Student: The target is an oligoketide cyclase/lipid transport protein from Oceanospirillales: MAVVIDRSALVRYSPLQMYALVNDVTRYSEFLDGVASTRVFEQSESHMLAELVLSKLGVRVILVTRNTLVTGEVIKLQLEKGPFKNLIGEWHFRPLGDSGCKVSLHLVFEPENKLLGKAVGTVMSQVGGQLVSSFCQRADQIYG

The starting binder is an antibody Fv: VH: QVQLQESGAEVMKPGASVKISCKATGYTFTSFPIEWMKQRPGGGLEYIGEILPRKGRTYYNEKFKGKATFTADTSSNTAYMQLSSLTSEDSAVYYCARGIGGFEYWGQGTTLTVSS VL: DIELTQSPATLSVTPGDSVSLSCRASQSVIINLHWYQQKSHEPPRLLIKYASLSLSGIPSRFSGSGSGTDFTLSINSVETEDFGMYFCGQSLYRLITFGGGTKLEIK

Co-folded model of the target and the binder:
């Protein structure tokens, strides 16, 4: 069964500011609950290949995504490796007035195995469901 | 208020090892990485790497792997950098720092002189 | 490694002049570019973080601009206390790198 996570928030920071925080994958384990470690294998202005190790409730999930980047606008996530039949995601950073941003995440995934998938699905849902709020909090810490 | 206090200046012989300390006060030590930099006389800044005290996780500039080793003591809120197999090329001022992206807080610097 | 090229290497000015210091990155660092001031025998002092955000207590005559590869530190009406070295540093990539610096000196 596919799981859908859909979150958004309105912030007083620019699209470029919020994009820069979300694209800074090497810093995720400093503030994102449930992200144990990260590694970036490839990175350019338009592309990233990154590994996230999620750890929550005694369950570890290793996820590698191939990301397509449009600076200040979109981050698209595509599954490269992980315990999922399918995983896709999109971050959008839309201008809101003169100085604000609507940050949104649309994440869709299907765990690969029904038995193991309950645990994997729970970890991914808890981490993914808190991402937007966590980045808003990080933005207040850095830009506020 | 956040403060980083480094150990005092060192004069060492080639081939020796030295351990520089960075004592942190005014914040939750385990919540932020400690960054290490080198600056030779008349030169620019060079990043050595970092340690996250909560997990002991380290990152090293490849240029300094085998030269620098980071540790942290969470009971004393102190980070350490050990420099091994010293040569004259290691003579420099060494800084610890803290910050998110930009380094807002700096130690006063530890001057290391390696001479025979 | 991301190379940061600062220009000019030296700026000779009189107090009251307005100046701009350039930092150019070998590839995009988005806005993860920070400006530091360093006076003789002192640690660096962070002036501007994330291209344009001033730290508390930094005089308003300092401002930063730019994104991507081209960044500028502007000092409006230089004061005698502003003379010293200025470095840029990037933090987008895991290996943090600094520019070679611009020396701001009295003419």
């Amino acid at each position: 069964m596919a799981v859908v996570i859909d979150r958004s928030a309105l912030v007083r920071y620019s699209p470029l500011q919020m994009y820069a925080l979300v694209n800074d994958v090497t810093r995720y384990s400093e503030f994102l609950d449930g992200v144990a470690s990260t590694r970036v294998f490839e990175q350019s202005e338009s592309h990233m290949l990154a590994e996230l190790v999620l750890s929550k409730l005694g369950v570890r999930v290793i996820l590698v995504t191939r990301n397509t980047l449009v600076t200040g606008e979109v981050i698209k996530l595509q599954l490269e490796k992980g315990p999922f039949k399918n995983l896709i995601g999109e971050w959008h950073f839309r201008p809101l007035g003169d100085s604000g941003c609507k940050v949104s995440l649309h994440l869709v995934f299907e765990p690969e195995n029904k038995l193991l998938g309950k645990a994997v699905g729970t970890v991914m849902s808890q981490v993914g469901g808190q991402l937007v709020s966590s980045f808003c909090q990080r933005a207040d810490q850095i830009y506020g | 208020q956040v403060q980083l206090q480094e150990s005092g200046a060192e004069v060492m012989k080639p081939g020796a090892s030295v351990k520089i300390s960075c004592k942190a006060t005014g914040y939750t030590f385990t919540s932020f990485p400690i960054e290490w930099m080198k600056q030779r006389p008349g030169g620019g800044l060079e990043y050595i790497g970092e340690i996250l005290p909560r997990k002991g996780r380290t990152y090293y500039n490849e240029k300094f792997k085998g030269k620098a080793t980071f540790t942290a003591d969470t009971s004393s809120n102190t980070a350490y950098m050990q420099l091994s197999s010293l040569t004259s090329e290691d003579s420099a001022v060494y800084y610890c720092a803290r910050g998110i992206g930009g380094f807002e807080y700096w130690g006063q610097g530890t001057t290391l002189t390696v001479s025979s | 490694d991301i190379e940061l090229t600062q220009s000019p290497a030296t700026l000779s000015v009189t107090p009251g002049d307005s100046v701009s210091l350039s930092c150019r990155a070998s590839q995009s660092v988005i806005i993860n570019l920070h400006w530091y001031q360093q006076k003789s025998h002192e640690p660096p002092r962070l002036l501007i973080k994330y291209a344009s955000l001033s730290l508390s207590g930094i005089p308003s005559r300092f401002s930063g601009s730019g994104s991507g590869t081209d960044f500028t530190l502007s000092i409006n009406s230089v004061e005698t206390e502003d003379f010293g070295m200025y470095f840029c540093g990037q933090s987008l990539y895991r290996l943090i790198t600094f520019g070679g610096g611009t020396k701001l000196e009295i003419k």

Where does it sit?

Tutor: On a mostly helical face of the target, including Leu16 to Glu30 and Arg138 to Tyr143, with nearby strands and loops. H: and L: mark the binder's heavy and light chains, each numbered sequentially; unprefixed residues are the target's. However plausible, all the structures and binding effects here are computed, not measured.

Student: What does H:Arg54 to Thr, in CDR-H2, do?

Tutor: Computed binding stays about level. Neither side chain holds a steady contact with the target, and although H:Ile100 now reaches Arg138, that brings no clear benefit. The starting design remains the running best.

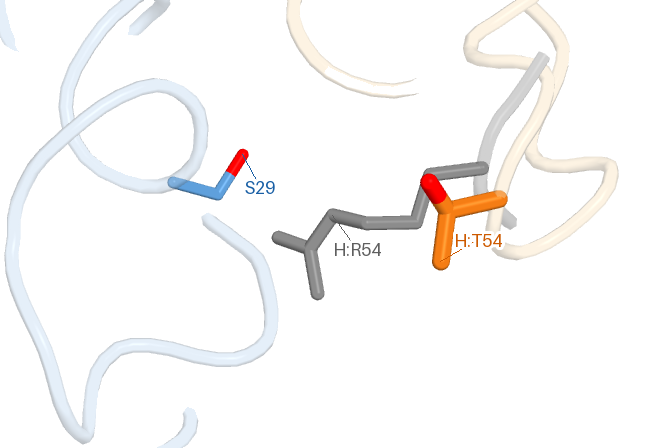
H:Arg54 to Thr near Ser29, with the old side chain gray, the new one orange and target residues blue, as in all the close-ups. The close-ups each come from a single predicted structure, whose polar contacts are dashed; the text counts only contacts that most of the models share.

Student: And L:Leu53 to Thr, in CDR-L2?

Tutor: There is no real change in computed binding. Leucine rests against Tyr143, while the shorter threonine only grazes that ring and Ile142, so this packing seems dispensable. Leucine stays.

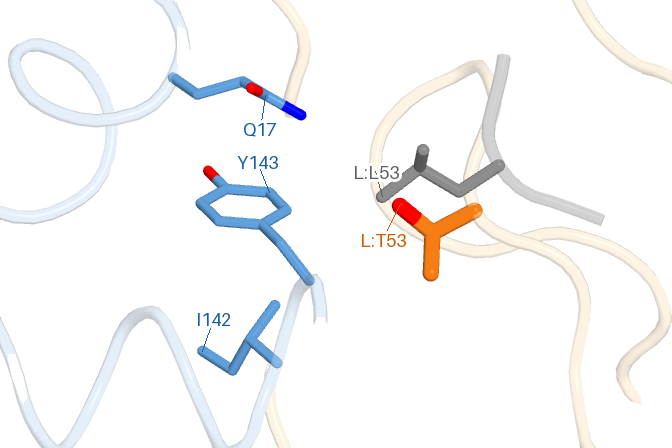
L:Leu53 to Thr, with Gln17, Ile142 and Tyr143.

Student: What about H:Ile100 to Ser, in CDR-H3?

Tutor: Computed binding goes up. Isoleucine packs against Gln141 and Ile142; serine gives that up and hydrogen-bonds to Glu30. A small hydroxyl probably suits the neighborhood of this carboxylate better than a hydrocarbon does. This mutant becomes the running best.

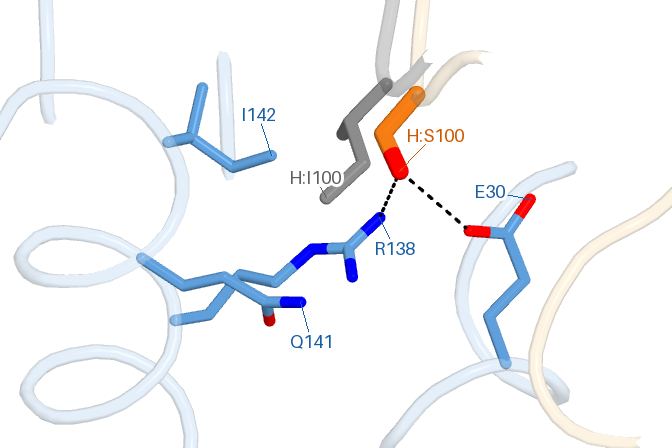
H:Ile100 to Ser, with Glu30, Arg138, Gln141 and Ile142.

Student: In the same loop, H:Gly102 to Ala?

Tutor: Up goes computed binding, and the mutation joins H:Ser100 in the running best. The contacts don't explain it: neither residue steadily touches the target, and the only addition puts H:Glu50 near the like-charged Glu30. Alanine restricts the backbone more than glycine and might steady the loop, but that is conjecture.

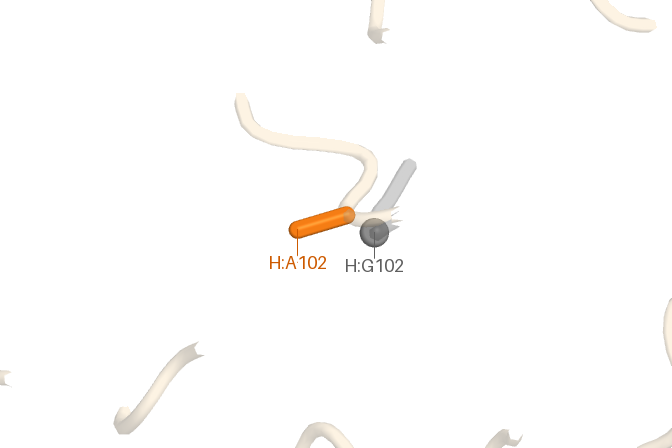
H:Gly102 to Ala, with no target residue close enough to draw.

Student: How does L:Tyr50 to Asn, in CDR-L2, fare?

Tutor: Computed binding goes down, so tyrosine stays. Its ring lies against Ile142 and Tyr143, whereas asparagine reaches only Tyr143. Farther off, H:Lys55 loses a hydrogen bond to the Val35 backbone, and H:Arg57 leaves Ser37. A small amide is probably a poor cover for this hydrophobic patch.

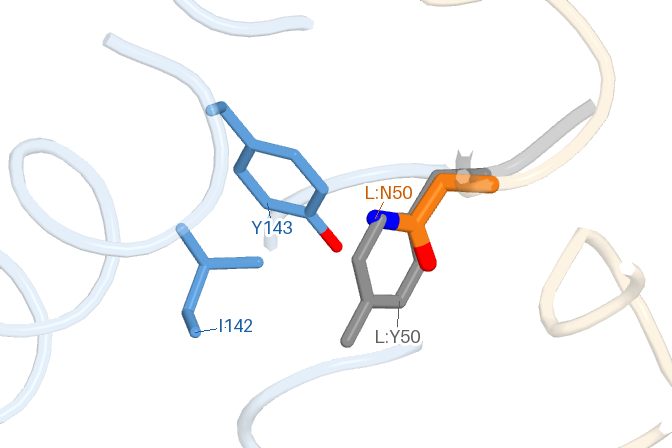
L:Tyr50 to Asn, with Ile142 and Tyr143.

Student: Take L:Arg94 to Gln, in CDR-L3.

Tutor: That leaves computed binding much where it was. Both side chains lean on Thr26, and glutamine removes a positive charge beside Arg27. Meanwhile H:Leu52 gains contact with Glu30, and H:Arg57 loses a hydrogen bond to the Ala36 backbone. Either the repulsion matters little or the changes cancel. The running best keeps arginine.

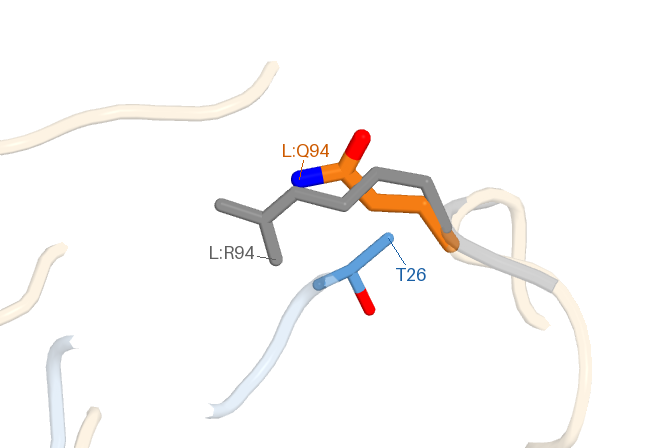
L:Arg94 to Gln, with Thr26.

Student: What happens with H:Pro33 to Gly, in CDR-H1?

Tutor: Down goes computed binding, and proline is retained. Its ring sits against Glu30, and glycine has no side chain to replace it. Hydrogen bonds from H:Arg54 and H:Lys55 to the backbones of Ser29 and Val35, respectively, also disappear. Proline's compact, rigid shape may help seat the neighboring loop too.

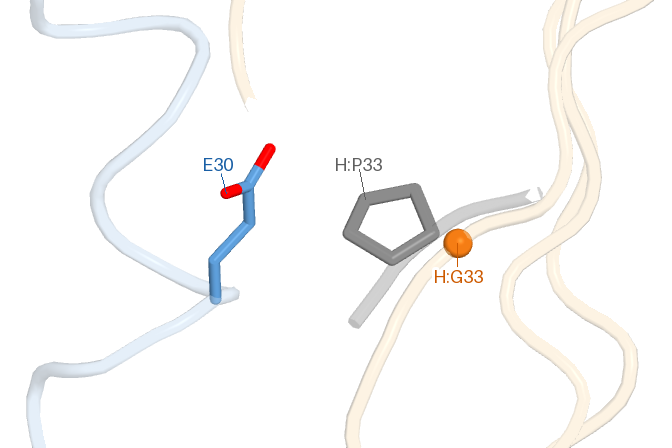
H:Pro33 to Gly, with Glu30.

Student: And H:Ser100 to Leu?

Tutor: With this mutant, computed binding goes down. In the running best, serine hydrogen-bonds to both Glu30 and Arg138. Leucine exchanges those bonds for packing on Gln141 and Ile142, much like the original isoleucine, and H:Arg54 lets go of the Ser29 backbone. Both hydrophobic residues trail serine, suggesting that polar pairing is worth more here. Serine stays.

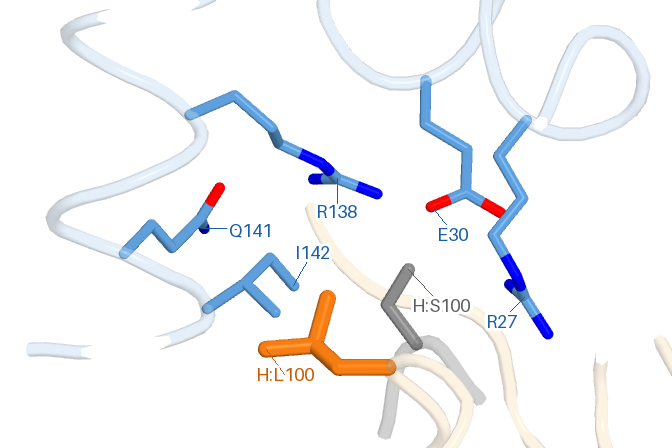
H:Ser100 to Leu, with Arg27, Glu30, Arg138, Gln141 and Ile142.

Student: What of L:Ile30 to Tyr, in CDR-L1?

Tutor: Computed binding goes down sharply, so isoleucine is kept. It nestles against Leu16 and Tyr19. Tyrosine hydrogen-bonds to Tyr19 and packs on it, Glu45 and Thr71, but abandons Leu16, while L:Ser28 loses touch with Glu45. The ring is probably too large for isoleucine's place, and its new contacts don't make up for the lost fit.

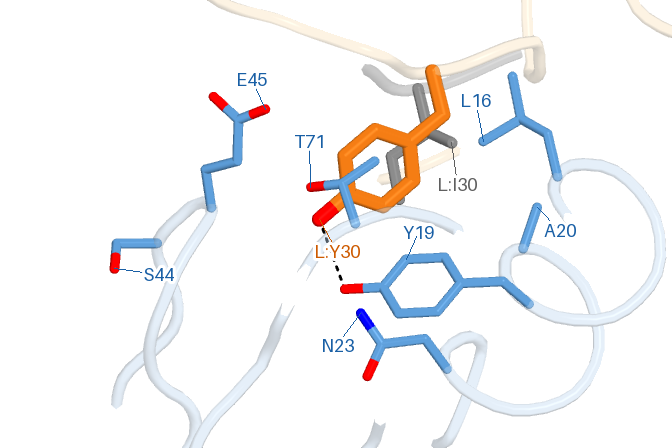
L:Ile30 to Tyr, with Leu16, Tyr19, Ala20, Asn23, Ser44, Glu45 and Thr71.

Student: How about H:Pro33 to Tyr?

Tutor: By a wide margin, computed binding goes down. Tyrosine still touches Glu30, H:Glu35 gains a salt bridge to Arg27, and H:Glu50 is no longer close to Glu30, though H:Lys55 loses its bond to the Val35 backbone. Much of that sounds helpful, so the contacts hardly explain the drop. With glycine also unfavorable, proline's particular size and rigidity may be what counts. It stays.

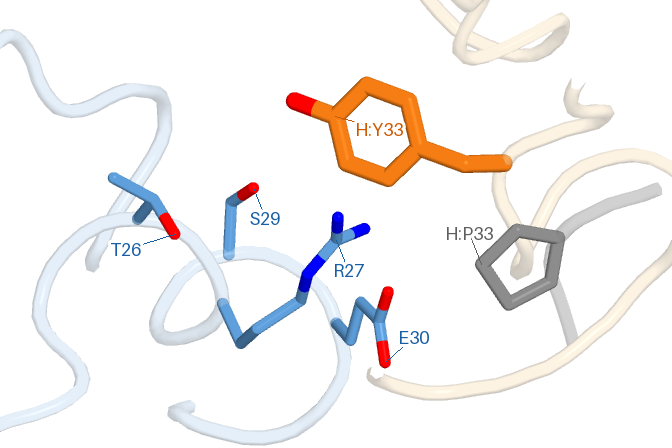
H:Pro33 to Tyr, with Thr26, Arg27, Ser29 and Glu30.

Student: And L:Ile96 to Ala, in CDR-L3?

Tutor: Computed binding hardly moves. Isoleucine only brushes Arg27, and alanine makes no lasting contact, while H:Leu52 settles against Glu30. This side chain apparently offers the target little. The running best is unchanged.

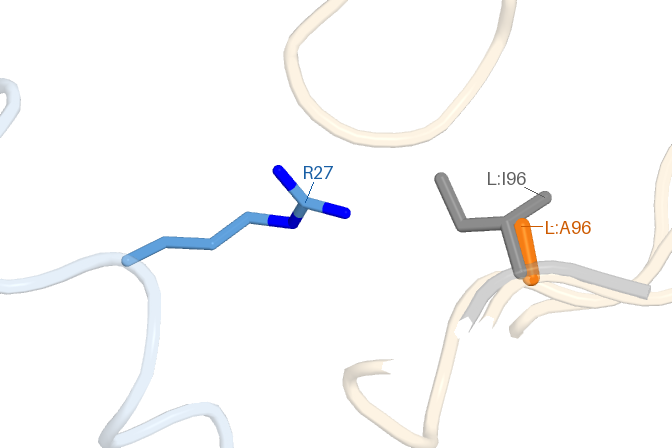
L:Ile96 to Ala, with Arg27.

Student: What does L:Tyr50 to Phe do?

Tutor: Computed binding holds about steady. Phenylalanine covers Ile142 and Tyr143 just as tyrosine does. Together with the asparagine mutant, this suggests that the ring matters and its hydroxyl is optional. Tyrosine is carried forward.

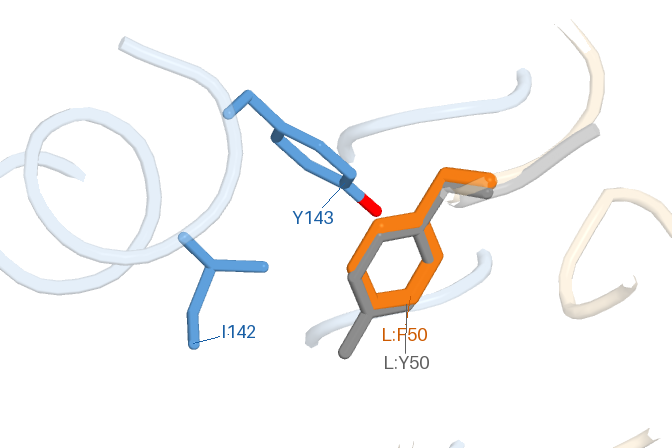
L:Tyr50 to Phe, with Ile142 and Tyr143.

Student: Suppose we take L:Leu53 to His.

Tutor: Then computed binding goes down, and leucine remains. Histidine keeps the packing on Tyr143 and adds a hydrogen bond to its backbone, while H:Arg57 loses its bond to the Ala36 backbone. That loss also occurs harmlessly with L:Gln94, so the cause is unclear. Since the small, polar threonine is tolerated, histidine's rigid ring may simply fit awkwardly.

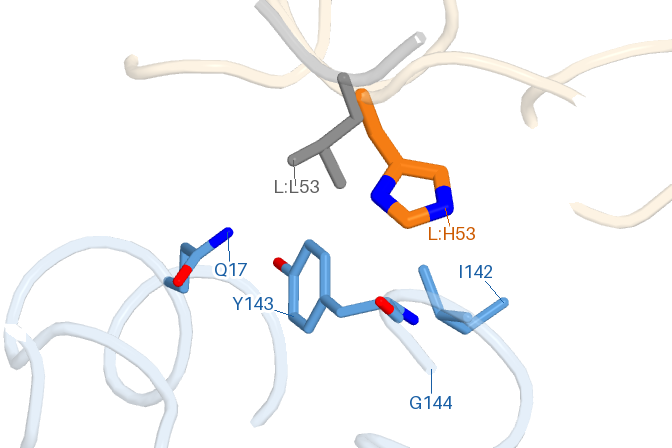
L:Leu53 to His, with Gln17, Ile142, Tyr143 and Gly144.

Student: And L:Leu92 to Ser, in CDR-L3?

Tutor: Here computed binding goes up, giving a new running best. Leucine only skims Asp24 and Gln43. With serine, a backbone hydrogen bond forms between this residue and Gln43, and L:Ile30 extends its packing to Ala20. Shedding a poorly used hydrophobic side chain may let the light chain settle closer.

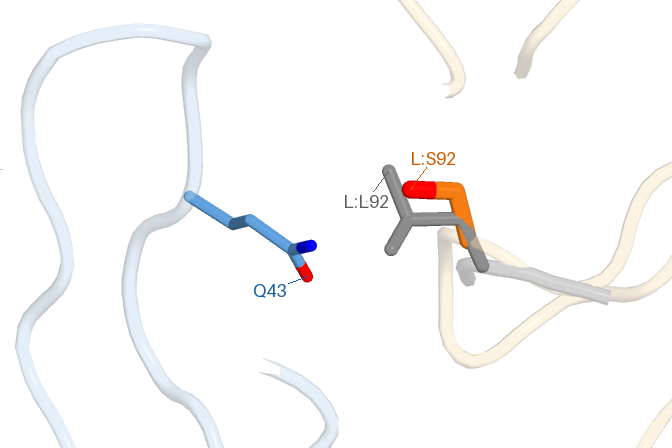
L:Leu92 to Ser, with Gln43.

Student: Which design is best overall?

Tutor: The one combining H:Ile100 to Ser, H:Gly102 to Ala and L:Leu92 to Ser. Its computed binding is far above the starting design's, and its interface is confidently predicted.

Its sequence is: VH: QVQLQESGAEVMKPGASVKISCKATGYTFTSFPIEWMKQRPGGGLEYIGEILPRKGRTYYNEKFKGKATFTADTSSNTAYMQLSSLTSEDSAVYYCARGSGAFEYWGQGTTLTVSS VL: DIELTQSPATLSVTPGDSVSLSCRASQSVIINLHWYQQKSHEPPRLLIKYASLSLSGIPSRFSGSGSGTDFTLSINSVETEDFGMYFCGQSSYRLITFGGGTKLEIK

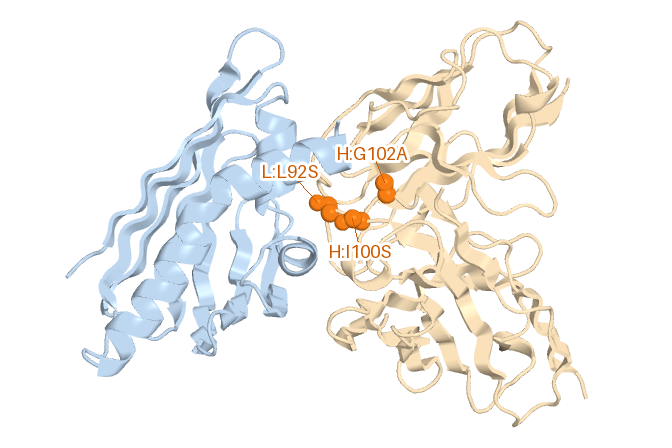
The whole final complex, with the target pale blue, the binder pale orange and side chains that differ from the start as orange spheres.

Student: So what does this target want from a binder?

Tutor: The predictions favor well-fitted hydrophobic packing from the light chain: a branched aliphatic residue at L:30 against Leu16, Tyr19 and Ala20, and an aromatic ring at L:50 over Ile142 and Tyr143. L:Ile31 also packs between these regions, and L:Lys49 hydrogen-bonds to the Ile142 backbone, though neither is tested by mutation.

Near the polar residues, they favor compact side chains: proline at H:33 against Glu30, serine at H:100 bonding to Glu30 and Arg138, and serine at L:92 beside Gln43. Alanine is preferred to glycine at H:102, apparently indirectly. H:54, L:94 and L:96 each tolerate the one substitution tried.

They argue against tyrosine at L:30 or H:33, glycine at H:33, large aliphatic residues at H:100, asparagine at L:50 and histidine at L:53. An added hydrogen bond or salt bridge does not by itself raise computed binding; the side chain apparently has to fit its place as well.